# Fitting a helical minibinder to a strand and its flanking loops

A protein surface made of exposed backbone, small polar side chains and scattered charges is an awkward thing to grip. Water already satisfies its polar groups, so a binder has to replace the hydrogen bonds it displaces while making the most of limited nonpolar surface. That is the problem posed by this site on a probable chorismate pyruvate-lyase from Alteromonadaceae.

Target sequence: MSFAGGFPVGLSVDWHAPNTISIPDAYLKNWLLDTGSLTERVQSLCHQFSLTLLGQQTITPHQNELSLLNRDAEQAFQVREVLLCGNNTPWVFARSVIPQQMVEAELANLGQQPLGKRLFNDARFVRSAFQLCKLCSSSMGYSKAQTLWGRRSLFTLNNQKMIVAEVFLPDAPVYDSRYHYEI

The starting design is a 63-residue minibinder that meets the target with its first and third helices.

Starting sequence: MKLTQEEVLEKLNELKIELVEAKTDKEKEKIVKEIKKFMKENKEFTSKFEKKYLDRLVKQVFK

In silico complex, binder last:
């Protein structure tokens, strides 16, 4: 069972405010609503952290992403998709929707660097409240049937907004009871 | 009123979640029929990977 997707993988899901969707357990809620750096949390739980860049290109975002950004499809956006991997195993699928102007001004040359690390090391970025989603594991190419959970928020800098979304993949610590000792 | 690609994928995701979370074989069979009908009606936006993954999903939930 493994991630099997090529850029753009996409994230075609419905999004919900946290108080409108039933979260089945406290460990999942803790991960989904953690306002800290997800990259740092992942790094703390593995011996080897790595990032796989699936792609970063100018493409049209999903309509529910354009709606969240309060923008039409005619504005240029880069879509960036990565895997955050613990011990060579994909744990998080991350998708970001970034105005071209914001890429050029602030986020040029990210390459293999985790976007979350850049965002949390710069106090000028302001993050919004989270929205949550459910995703069938088959959408990420996994053969084992499982409901996955994801979240998204906005990061704002200089009146520009970007979306950062994360989906916890089947092997992520949030679904593994061996990691459930500090909740 | 024709669905967009994104609307097709969003609805398909919802139906797959319902299938994964269904408790009885009767519910699962109903949902599988609905997914197959929906994919047939929207073939232009569904890929062979979606069909292959549906077949795998079906085998697992009736286990």
């Amino acid at each position: 069972m493994s991630f099997a997707g090529g850029f753009p993988v996409g994230l075609s899901v419905d999004w919900h405010a946290p108080n409108t969707i039933s979260i089945p357990d406290a460990y999942l809620k803790n991960w989904l609503l953690d306002t800290g750096s997800l990259t740092e949390r992942v790094q703390s739980l593995c011996h080897q952290f790595s990032l796989t860049l699936l792609g970063q290109q100018t493409i049209t975002p999903h309509q529910n992403e354009l709606s969240l950004l309060n923008r039409d499809a005619e504005q240029a956006f880069q879509v960036r998709e990565v895997l955050l991997c613990g011990n060579n195993t994909p744990w998080v699928f991350a998708r970001s929707v970034i105005p071209q102007q914001m890429v050029e001004a602030e986020l040029a040359n990210l390459g293999q660097q985790p976007l979350g690390k850049r965002l949390f090391n710069d106090a000028r970025f302001v993050r919004s409240a989270f929205q949550l989603c459910k995703l069938c594991s088959s959408s990420m190419g996994y053969s084992k049937a499982q409901t996955l959970w994801g979240r998204r928020s906005l990061f704002t800098l200089n009146n520009q907004k970007m979306i950062v979304a994360e989906v916890f993949l089947p092997d992520a610590p949030v679904y593994d009871s061996r990691y459930h000792y500090e909740i | 009123m024709k669905l967009t690609q994104e609307e097709v994928l969003e609805k398909l995701n919802e139906l797959k979640i319902e299938l994964v979370e269904a408790k009885t074989d009767k519910e699962k069979e109903k949902i599988v029929k609905e997914i197959k009908k929906f994919m047939k009606e929207n073939k232009e936006f569904t890929s062979k990977f979606e069909k292959k993954y549906l077949d795998r999903l079906v085998k697992q939930v009736f286990k």

All structures here are computed, and every effect on binding comes from a calculation on the interface, not from a measurement. Each candidate is made from the running best, initially the starting design, and compared with it.

## 1. What happens with Asn13 to Tyr and Lys16 to Gly?

Result: The pair is disfavored by the calculation and is dropped.

In the binder's first helix, Asn13 hydrogen-bonds to the backbone of target Lys134 and Cys136 and rests against Leu135. Binder Lys16 touches target Cys136 and hydrogen-bonds to Ser138. The candidate has no reliable modelled placement. Tyrosine cannot reproduce an amide's hydrogen bonds, and glycine tends to loosen helices, so either mutation could be responsible.

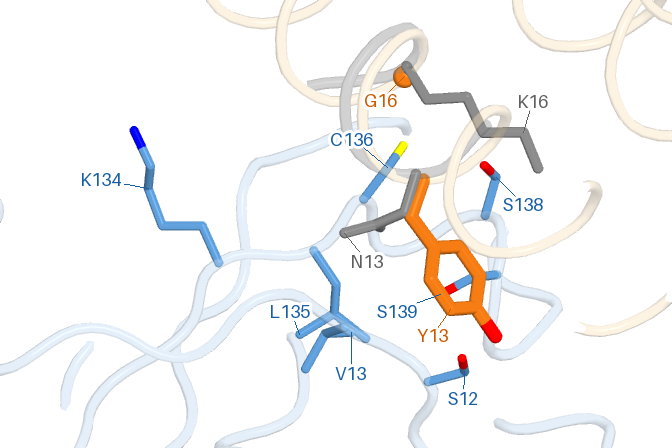
Asn13 to Tyr and Lys16 to Gly near target Lys134, Cys136 and Ser138, with old side chains gray, new ones orange and target residues blue. These views use one predicted model apiece and draw its polar contacts as dashes; only those that persist from model to model count as bonds in the text.

## 2. How does Val20 to Leu fare?

Result: It is predicted to be tolerated, without a gain, so valine stays.

From the first helix, Val20 touches target Gln146, and leucine reaches Ala145 in the same loop as well. However, the binder shifts, its Glu21 losing a hydrogen bond to target Thr147 and its Gln60 losing contact with target Lys144. The gains and losses may cancel.

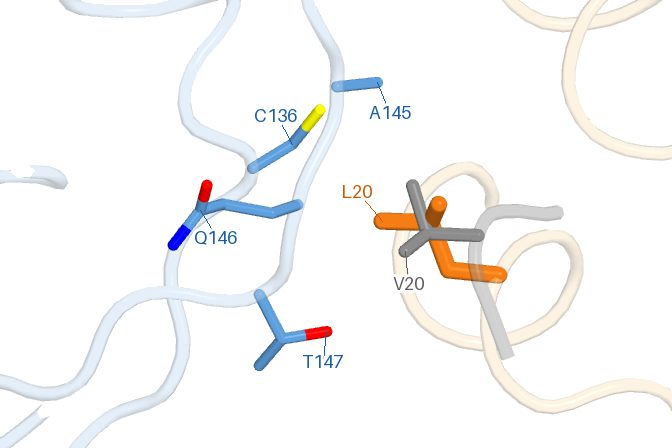
Val20 to Leu beside target Ala145, Gln146 and Thr147.

## 3. What does Lys16 to Tyr do?

Result: This candidate is predicted to bind more tightly and becomes the running best.

Tyrosine keeps the contact with target Cys136 but gives up the hydrogen bond to Ser138, while binder Gln60 stops packing against target Ala145. The contacts alone do not explain the gain. Possibly a rigid ring covers the cysteine at less cost than a flexible, charged chain.

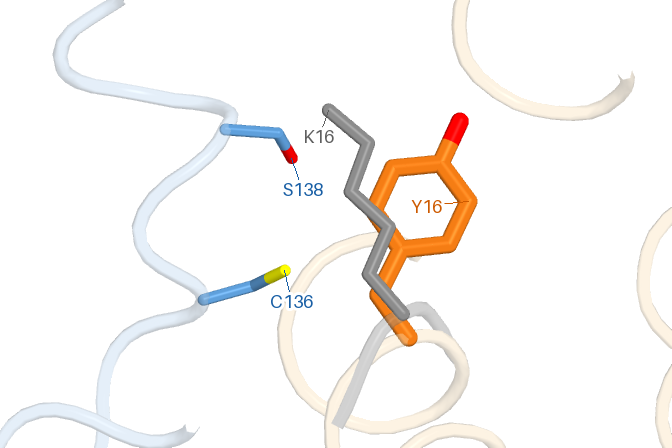
Lys16 to Tyr beside target Cys136 and Ser138.

## 4. What comes of Glu10 to Phe?

Result: It scores far below the running best and is discarded.

Glu10, in the first helix, lies against target loop residues Ser12 and Val13 and hydrogen-bonds to target Asn64. With phenylalanine, the calculation finds no convincing complex. The ring cannot make that hydrogen bond and may also be too bulky here.

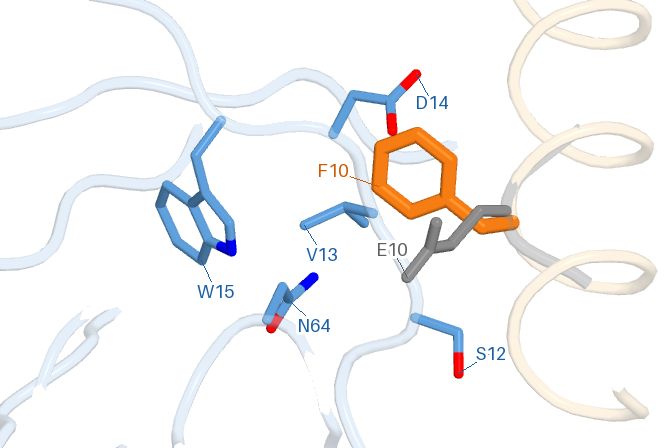
Glu10 to Phe, overlaid on the earlier complex, near target Ser12, Val13 and Asn64.

## 5. What is the effect of Glu6 to Leu?

Result: The mutation is predicted to be severely damaging and is not kept.

Early in the first helix, Glu6 leans on target His62 and hydrogen-bonds both to it and to the backbone of Gln63. The leucine variant cannot be placed with confidence. A hydrocarbon side chain would leave those polar partners unsatisfied, which is a likely cause.

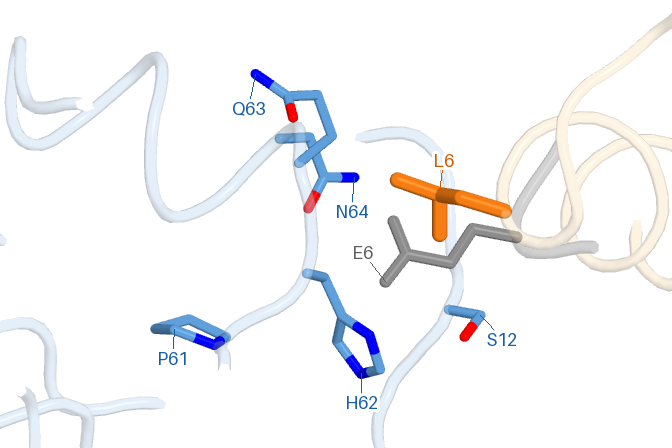
Glu6 to Leu near target His62, Gln63 and Asn64.

## 6. How does Ile17 to Lys compare?

Result: This is expected to be a much weaker binder, so isoleucine remains.

Ile17 projects from the first helix onto target strand residues Lys134, Leu135, Cys136 and Thr147. No dependable arrangement emerges for lysine. Burying a charge in this nonpolar contact is probably costly, especially next to the target's own lysine.

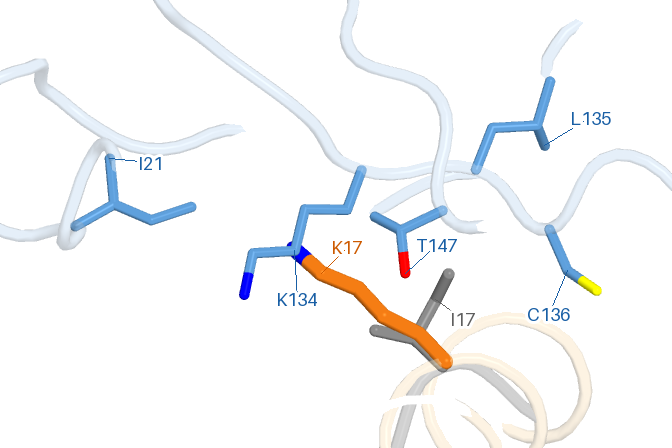
Ile17 to Lys, overlaid on the earlier complex, with target Lys134, Leu135, Cys136 and Thr147.

## 7. What about Gln60 to Lys?

Result: The calculation strongly disfavors it, and glutamine is retained.

In the third helix, Gln60 hydrogen-bonds to the backbone of target Ser143 and Ala145 and lies against Lys144. The candidate's position on the target is uncertain. An amide both donates and accepts hydrogen bonds, whereas lysine only donates, and its charge may also be repelled by target Lys144.

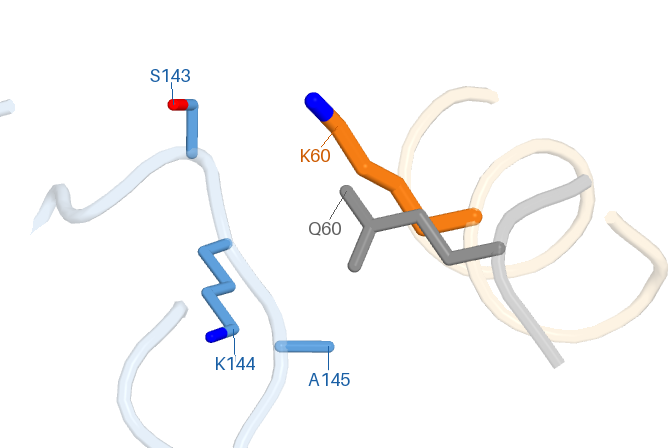
Gln60 to Lys beside target Ser143, Lys144 and Ala145.

## 8. What do Glu6 to Asp and Leu57 to Tyr do together?

Result: The pair scores above the running best, and both mutations are carried forward.

Asp6 preserves the interactions with target His62 and Gln63 on a shorter side chain. In the third helix, Leu57 only grazes target Ala145, whereas Tyr57 packs against target Cys136, Ser138 and Ala145 and hydrogen-bonds to Ser137 and the Ser138 backbone. This comparison cannot assign the gain to either mutation.

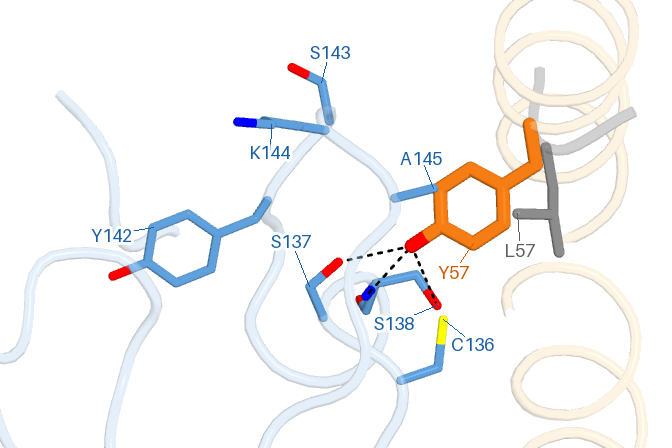
Leu57 to Tyr among target Cys136, Ser137, Ser138 and Ala145.

## 9. What follows from Asn13 to Leu with Tyr53 to Phe?

Result: The candidate is predicted to bind far more weakly, and neither mutation is kept.

Leucine lacks the amide that links binder Asn13 to the target strand. Tyr53, in the third helix, covers target Ser138 and Gly141 and, in the running best, hydrogen-bonds to the Gly141 backbone. Phenylalanine lacks its hydroxyl. With two polar groups removed and no trustworthy model of the complex, the blame cannot be divided.

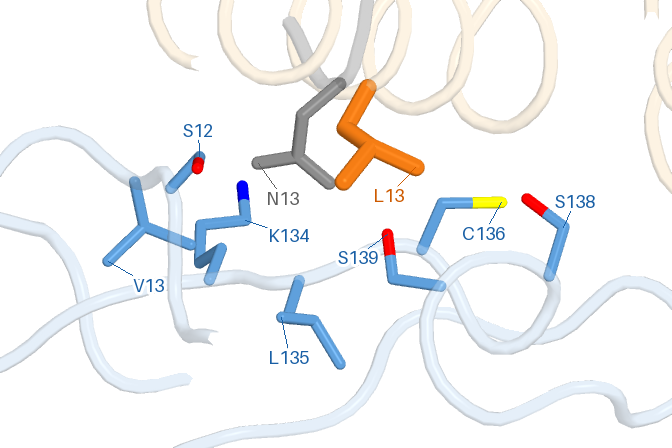
Asn13 to Leu, overlaid on the earlier complex, near target Lys134, Leu135 and Cys136.

## 10. How does the reversal Tyr57 to Leu fare?

Result: It scores about level with the running best, which keeps its tyrosine.

Leucine gives up the ring's packing and hydrogen bonds and merely brushes target Ala145, which binder Val20 also stops touching. Those contacts apparently add little net benefit. Because this candidate retains Asp6, it suggests that the gain in candidate 8 comes mainly from the shorter acid, perhaps because it has less flexibility to lose.

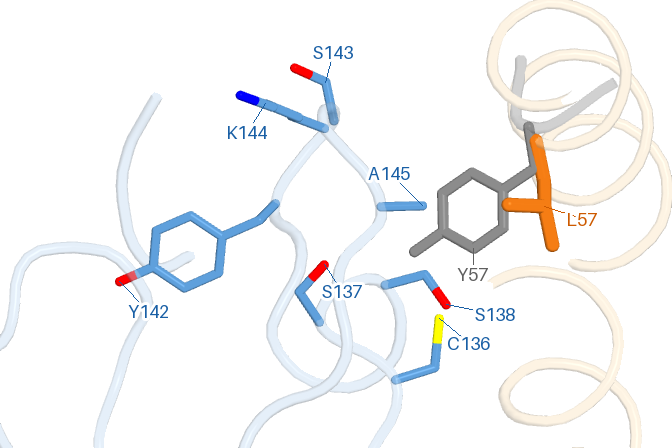
Tyr57 to Leu near target Ser137, Ser138 and Ala145.

## 11. What does Tyr57 to His do?

Result: Histidine is predicted to be tolerated but offers no advantage, so Tyr57 stays.

The smaller ring contacts target Cys136 and Ala145 and hydrogen-bonds to Ser138. Three quite different side chains thus perform similarly here, possibly because hydrogen bonds at this spot only replace equally good ones with water.

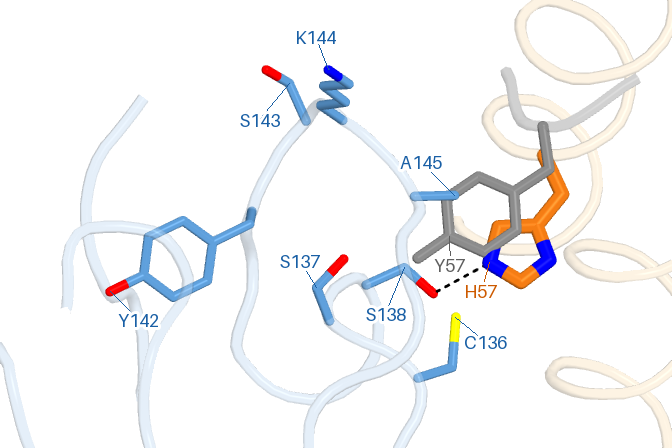
Tyr57 to His near target Cys136, Ser138 and Ala145.

## 12. What happens with Val20 to Ile?

Result: The mutation is favored by the calculation and joins the running best.

In the current design, valine and isoleucine both touch target Ala145 and Gln146, and binder Tyr57 loses its contact with target Cys136. No new partner explains the gain. Isoleucine may fill the space more fully while keeping valine's branch next to the backbone, a shape that leucine lacks, although leucine is tested in an earlier design.

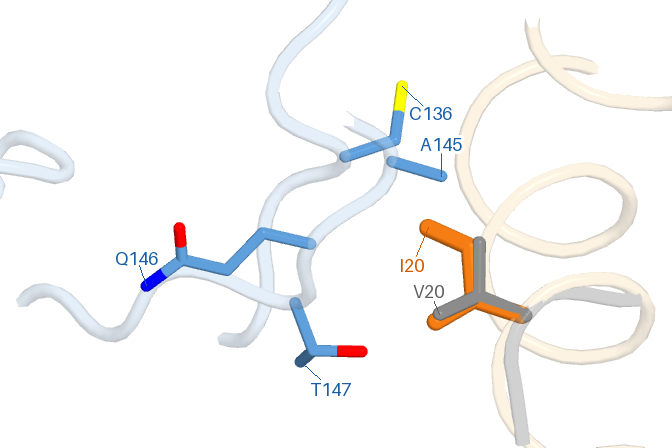
Val20 to Ile beside target Ala145 and Gln146.

## 13. What is the effect of Glu21 to Gln?

Result: A much weaker binder is expected, and glutamate is retained.

Glu21, in the first helix, forms a salt bridge with target Lys134 and a hydrogen bond with Thr147. Glutamine makes no consistent target contact, the binder moves, and its Tyr53 leaves target Ser138. Since the two side chains are nearly the same size, the lost charge is the likely cause.

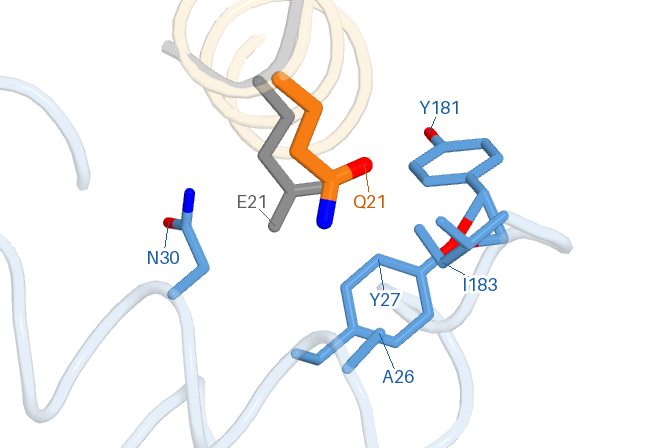
Glu21 to Gln, with the old binder overlaid on the candidate's placement and target Ala26, Tyr27, Asn30, Tyr181 and Ile183 drawn.

## 14. How does Phe49 to Met compare?

Result: Predicted binding is essentially unchanged, and the mutation is not adopted.

Phe49 sits in a binder loop and only skims target Cys136, Ser138 and Ser139. Methionine has no persistent contact with the target, so this position probably contributes little to the interface.

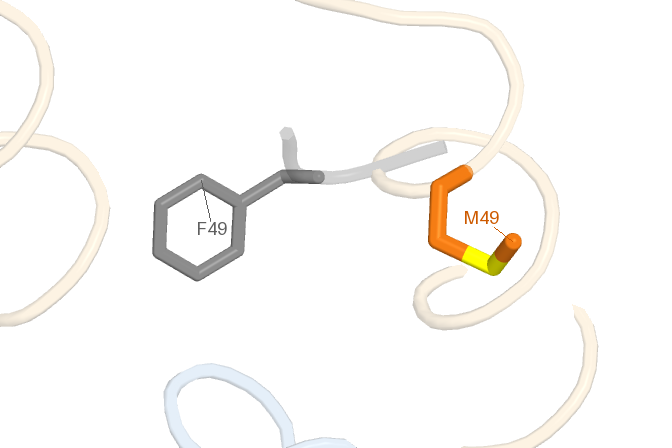
Phe49 to Met, with no target residue near enough to be drawn.

## 15. What comes of Asp6 to Thr with Ile17 to Val?

Result: The pair scores far below the running best and is set aside.

Threonine removes the carboxylate that engages target His62 and Gln63, while valine trims a carbon from the side chain resting on target Lys134, Leu135, Cys136 and Thr147. The calculation settles on no credible placement, and either loss, or both, could account for that.

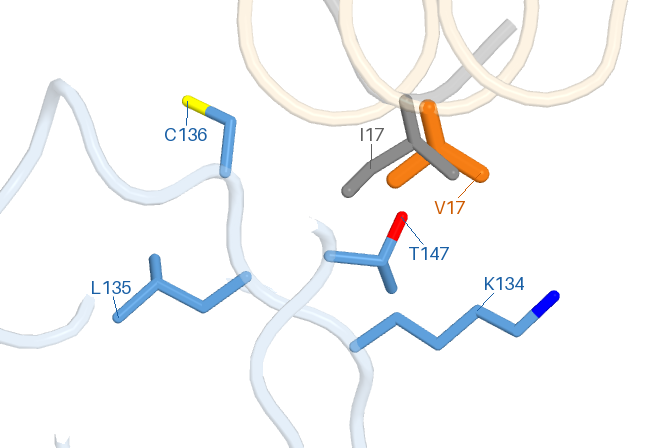
Ile17 to Val, overlaid on the earlier complex, with target Lys134, Leu135, Cys136 and Thr147.

## The resulting design

Candidate 12 is the overall best. It carries Glu6 to Asp, Lys16 to Tyr, Val20 to Ile and Leu57 to Tyr, and is predicted to bind much more tightly than the start, with a confidently modelled interface.

Final sequence: MKLTQDEVLEKLNELYIELIEAKTDKEKEKIVKEIKKFMKENKEFTSKFEKKYLDRYVKQVFK

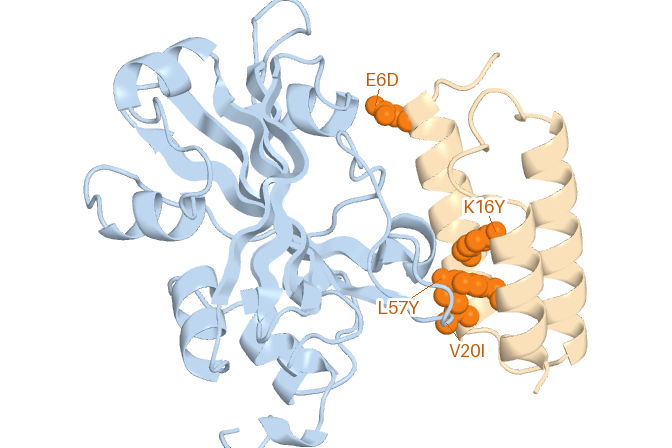
The whole final complex, with the target pale blue, the binder pale orange and side chains that differ from the start as orange spheres.

## What this target wants from a binder

The predictions favor a first helix with a nonpolar center held by polar anchors. Ile17 covers the target strands, flanked by an aromatic Tyr16 and by Ile20. The anchors are acids: Asp6 at target His62, Glu10 at target Asn64 and Glu21 at target Lys134.

Exposed target backbone appears best served by amides, namely binder Gln60 and probably Asn13, though the latter is only ever mutated alongside another residue, as is Tyr53. Binder positions 49 and 57 accept the alternatives tried, and extra contacts at 57 bring no clear predicted gain.

The calculations argue against making the acidic anchors nonpolar, neutralizing Glu21, or putting lysine at position 17 or 60. They favor keeping those polar partnerships intact while refining side-chain length and shape around them.